# A nanobody against a bacterial PepSY domain-containing protein

The starting design is a 122-residue nanobody that sits with its CDR2 across a helical face of a bacterial PepSY domain-containing protein. All structures and binding effects here come from computation rather than measurement.

Target: MKALFAITVLFAGSVSFAAPDCTKEAKDKWMPEAKMKEMILSQGYKIKKFKVDGNCYEIYGWDKAGAKVEIYFNPVDGSIVKEYKK

Starting design: EVQVVESGGGLVQPGGSLRLSCAASGFTSSYTIIAIGWYRQAPGNQHERVAIILRSGDKYYPDSVKGRFTISRDNAKNTGYLQMNSLKSEDTAVYYCATFTRDSSGNHHTYWGQGTQVTVSS

Numbering is sequential along each chain, with no antibody scheme applied. The binder's Ile52, Leu54 and Tyr60 gather around target Met39 and also reach Gln43, Glu38, and Met31 and Asp77, respectively. Binder Asp58 forms a salt bridge with target Lys35, while framework Arg49 hydrogen-bonds to the backbone of target Asp77. Farther along, CDR1 Ile34 meets target Ser42, and CDR3 Phe100 and His108 rest against target Gln43 and Gly44.

Each mutant is compared with the parent sequence, meaning the best design so far, and every edit is on the binder.

## CDR2 and the helical face

The Leu54Lys/Ser56Met mutant should bind far less tightly than the parent sequence. Leu54 lies against target Glu38 and Met39, while Ser56 only grazes Lys35 and Glu38. The mutant cannot be placed reliably; a charge beside Met39 may be costly, but the two edits cannot be separated.

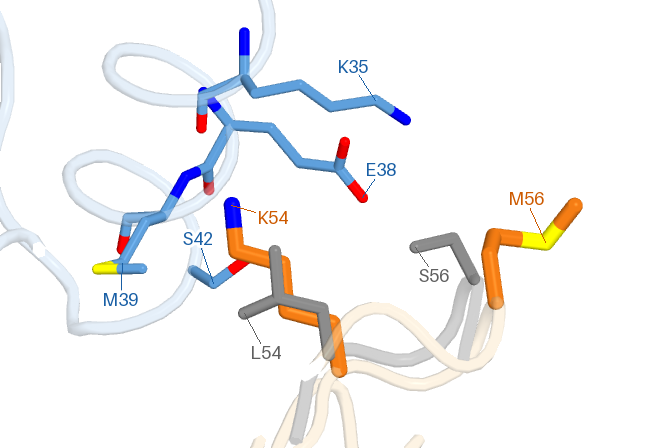
Leu54Lys and Ser56Met laid onto the parent's pose, with old side chains gray, new ones orange, and target Lys35, Glu38, Met39 and Ser42 blue. Only one of the repeated predictions is pictured each time, with dashes for its possible hydrogen bonds; only those that persist from model to model count as bonds in the text.

After Leu54Trp and Phe100Asn, the binder is predicted to hold on much more loosely. No dependable pose emerges. Tryptophan may be too large for the leucine's place on the helix, and asparagine offers target Gln43 less surface than a phenyl ring does.

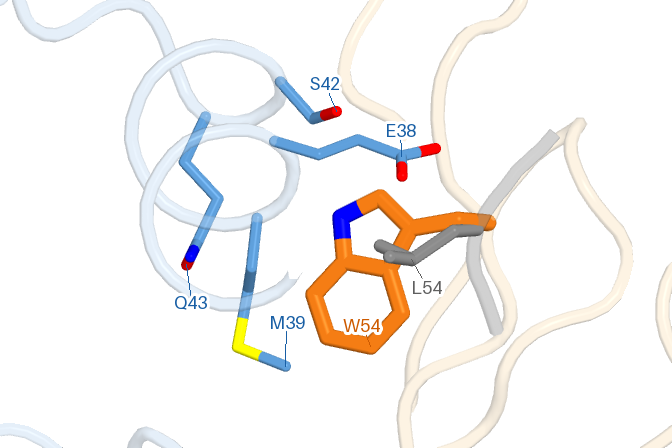
Leu54Trp laid onto the parent's pose, with target Glu38, Met39, Ser42 and Gln43.

Calculations indicate that Ser56Asp disfavors complex formation. The serine's light contact with the helix gives way to an uncertain arrangement. In this sequence, a second carboxylate near binder Asp58 and target Glu38 may concentrate too much negative charge.

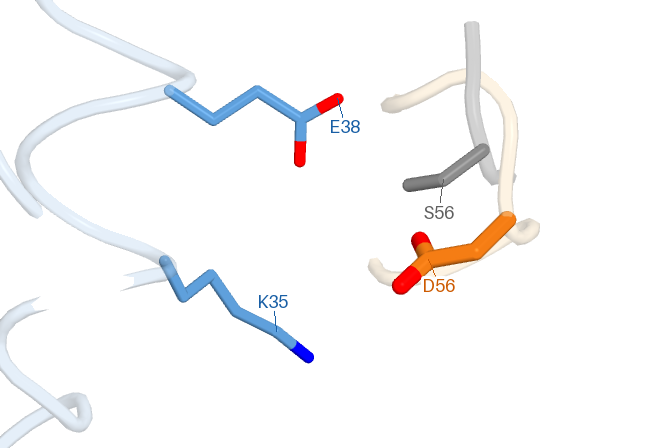
Ser56Asp beside target Lys35 and Glu38.

If the binder acquires Asp58Trp, the complex is expected to be much less stable. The new geometry is unresolved, but tryptophan cannot keep the salt bridge to target Lys35. That loss, or the added bulk, probably outweighs any relief of repulsion from target Glu38.

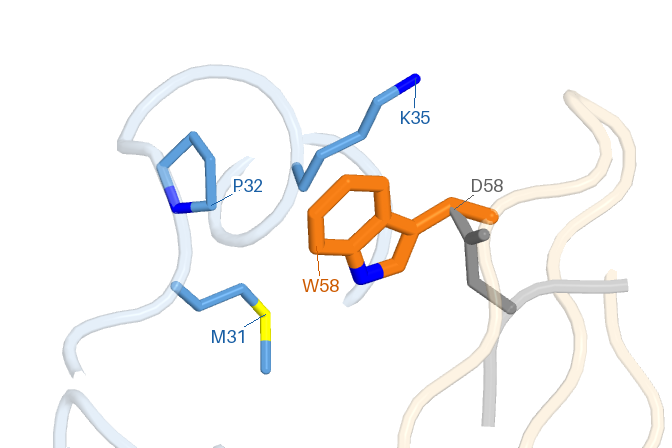
Asp58Trp with target Met31, Pro32 and Lys35.

By the model's reckoning, the Ile52His/Thr110Gln mutant is a far weaker binder. Ile52 covers target Met39 and Gln43, whereas Thr110 hardly reaches Lys64. A polar ring against methionine is the likelier culprit, though no trustworthy structure or single edit confirms it.

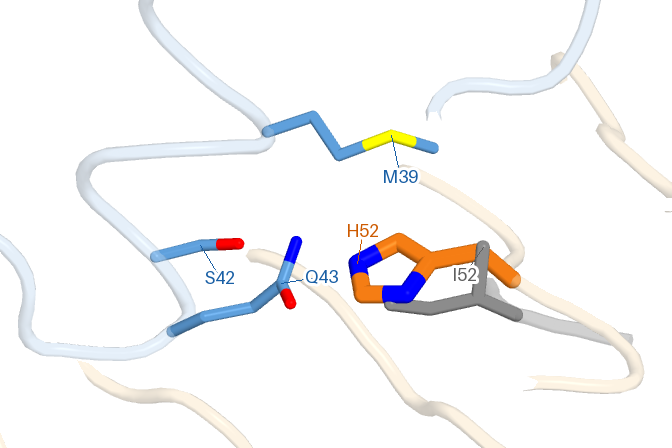
Ile52His with target Met39, Ser42 and Gln43.

The edits Ile52Gln and Phe100Tyr bring a steep decline in predicted binding. Both original side chains touch target Gln43, and the mutant has no well-defined placement. Glutamine may spoil the nonpolar cover over target Met39, and the tyrosine hydroxyl could add its own penalty.

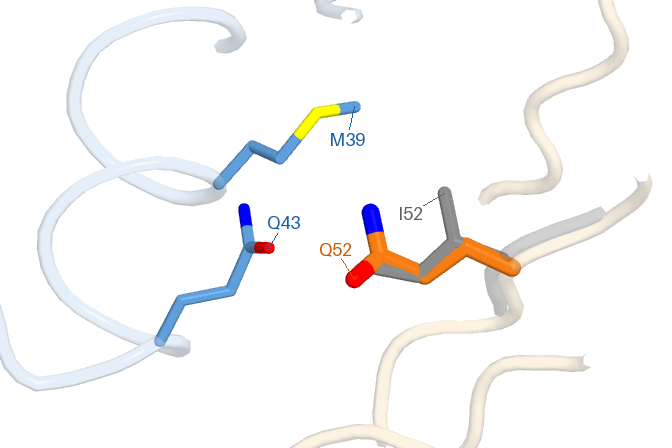
Ile52Gln laid onto the parent's pose, with target Met39 and Gln43.

The Leu54Thr/Tyr60Asp mutant should bind much more weakly than the parent sequence. Its contacts cannot be assigned, but both edits shrink side chains that flank target Met39. Asp60 would also put an acid where the ring lay against target Asp77.

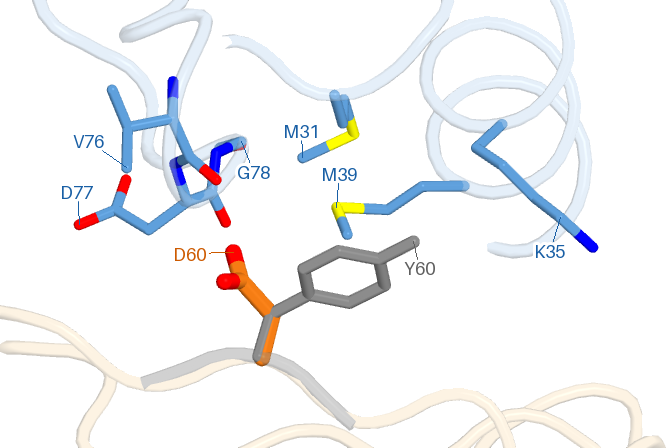
Tyr60Asp laid onto the parent's pose, with target Met31, Lys35, Met39 and Asp77.

## CDR1 and the CDR2 surface

After Ile34Leu, the binder is predicted to hold on far more tightly, and this mutant becomes the parent sequence. Leucine meets target Ser42 just as isoleucine does, so the differences lie elsewhere. Binder Ser56 gains a backbone hydrogen bond to target Glu38, and binder His108 reaches target Lys64, while Ile52 lets go of target Gln43. Moving the side-chain branch outward by one carbon may let the whole face settle better.

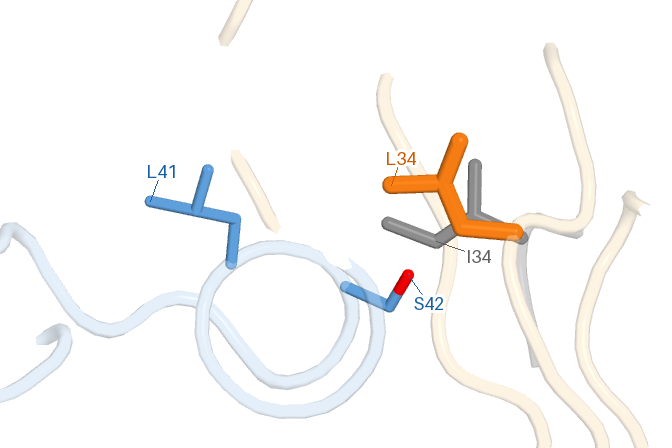
Ile34Leu with target Leu41 and Ser42.

Calculations indicate that Ile52Val with Tyr61Phe strongly disfavors complex formation. In the parent, Ile52 rests on target Met39 and Tyr61 just brushes Asp77; the mutant finds no convincing pose. It lacks only a methylene and a hydroxyl, and either loss could be responsible.

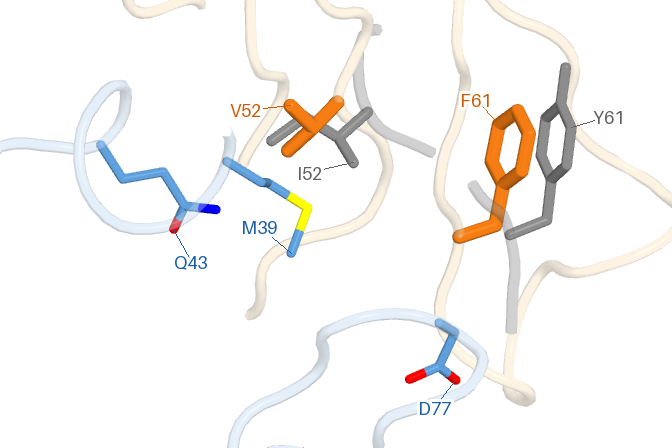
Ile52Val and Tyr61Phe with target Met39, Gln43 and Asp77.

With Ser56Asp and Tyr60Phe together, the complex is expected to be more stable, and both edits are carried forward. Asp56 trades the serine's hydrogen bonds to target Glu38 for a salt bridge with Lys35, although it remains near Glu38's like charge. Phe60 keeps the ring's contacts with target Met31, Met39 and Asp77 and adds Lys35. Binder Asp58 also no longer sits close to Glu38.

Ser56Asp alone is unfavorable in the starting design, so either its value depends on Leu34 or Phe60, or Phe60 gains enough to cover its cost.

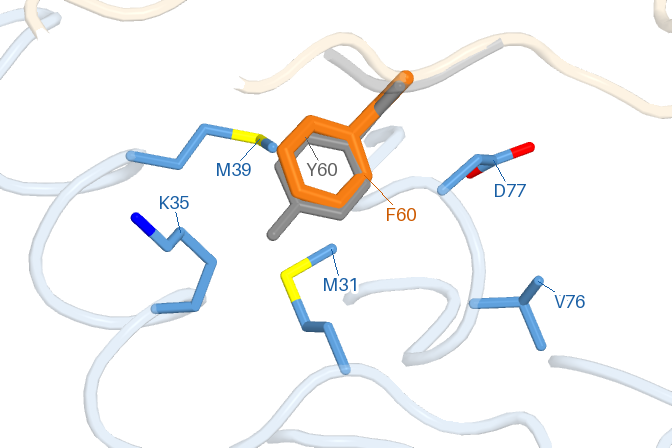
Tyr60Phe with target Met31, Lys35, Met39, Val76 and Asp77.

## CDR3 at the end of the helix

By the model's reckoning, the His108Tyr mutant is a much weaker binder than the parent sequence. Histidine lies against the target's loop residues Gly44 and Lys64, whereas tyrosine sits on helical Leu41 and Ser42. Binder Leu34 moves from target Ser42 to Glu38, which Leu54 no longer touches. The binder seems to have slid along the helix, and a new salt bridge from its Arg49 to target Asp77 apparently fails to compensate.

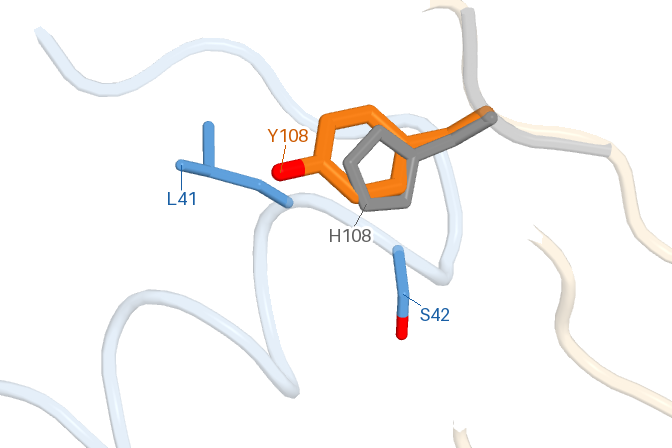
His108Tyr with target Leu41 and Ser42, the parent laid onto the mutant's pose.

The edit Phe100His produces a large drop in computed binding. Histidine keeps the contact with target Gln43 and adds Ser42, but binder His108 loses target Lys64. A larger, nonpolar ring may be worth more here than an extra neighbor.

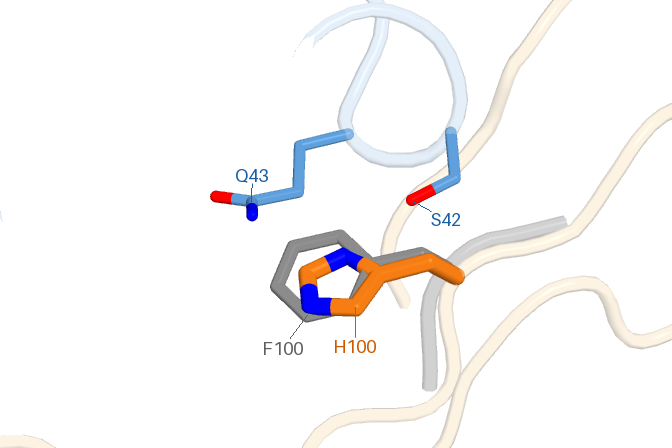
Phe100His with target Ser42 and Gln43.

## The CDR2 flank and the helix contacts

The Tyr61Leu mutant should bind far less tightly than the parent sequence. Either side chain only skims target Asp77, so local contacts do not explain the result. At a distance, binder His108 exchanges target Lys64 for a hydrogen bond to the backbone of Leu41.

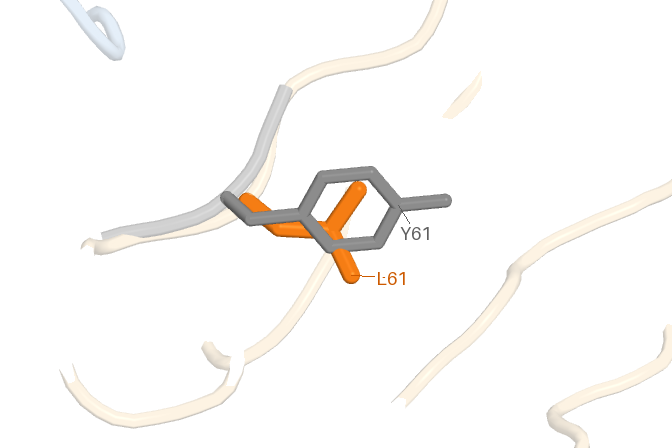
Tyr61Leu, with no target residue near enough to be drawn.

After Leu34Tyr and Asp58Trp, the modelled grip on the target is much looser. No reliable complex is obtained. The salt bridge from Asp58 to target Lys35 is again removed, and tyrosine may crowd the spot where leucine meets target Ser42.

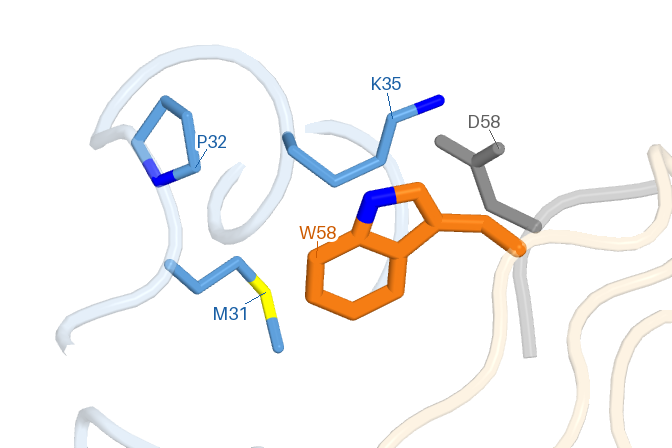
Asp58Trp beside target Met31, Pro32 and Lys35.

Calculations indicate that Tyr61Glu weighs heavily against complex formation. Like tyrosine, glutamate scarcely contacts target Asp77. Binder Ile52 regains target Gln43, and His108 once more loses target Lys64. Tyr61 may support the binder's own shape, though the contacts cannot establish that.

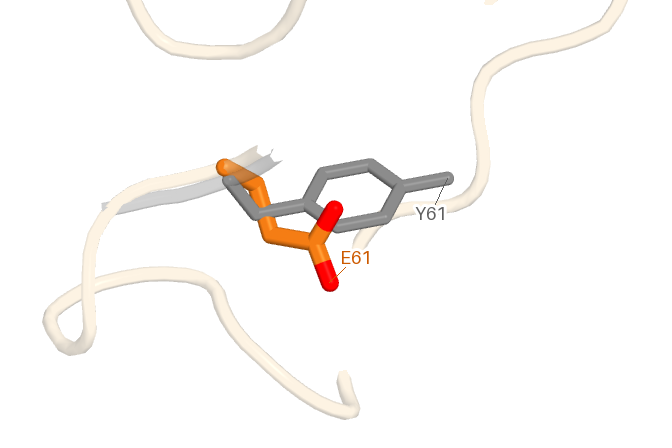
Tyr61Glu, with the parent laid onto the mutant's pose and no target residue close enough to draw.

Given Leu54Phe and Phe60Leu, the complex is expected to be far less stable. Both parent side chains border target Met39, and swapping them leaves the pose undetermined. Composition is unchanged, which suggests that shape at each site matters beyond hydrophobicity.

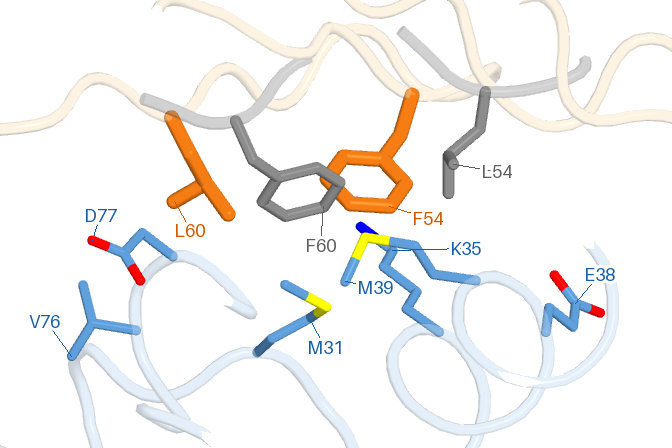
Leu54Phe and Phe60Leu with target Met31, Lys35, Glu38, Met39, Val76 and Asp77.

## The whole interface

The best-ranked design carries Ile34Leu, Ser56Asp and Tyr60Phe, and is predicted to bind far better than the start. Its confidently modelled interface also includes a hydrogen bond from binder Thr110 to target Lys64.

Final design: EVQVVESGGGLVQPGGSLRLSCAASGFTSSYTILAIGWYRQAPGNQHERVAIILRDGDKFYPDSVKGRFTISRDNAKNTGYLQMNSLKSEDTAVYYCATFTRDSSGNHHTYWGQGTQVTVSS

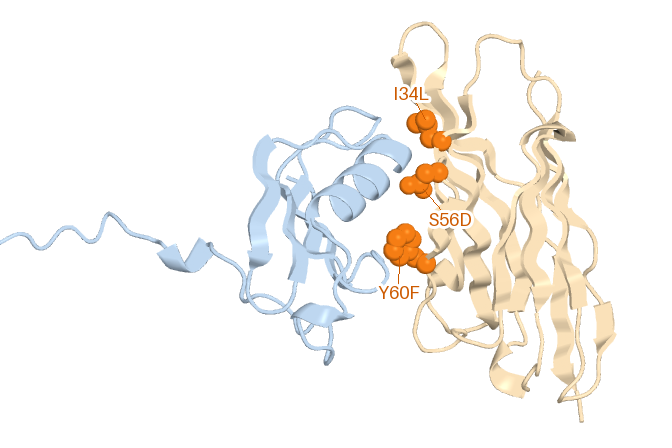
The final complex, with the target pale blue, the binder pale orange, and the side chains that differ from the start as orange spheres.

The predictions favor a closely fitted nonpolar patch around target Met39, made of isoleucine at binder position 52, leucine at 54 and an aromatic ring at 60. Beside it, target Lys35 is best met by Asp58, with a second acid at 56 favored only in the company of Leu34 and Phe60. Toward the end of the helix, they prefer binder Leu34 on target Ser42, Phe100 on Gln43, and His108 across Gly44 and Lys64.

They also favor keeping binder Tyr61, despite its slight contact. The edits to avoid, on these predictions, are those that bring polar or differently sized side chains into the Met39 patch, replace Asp58 with a bulky ring, or put histidine at 100 or tyrosine at 108.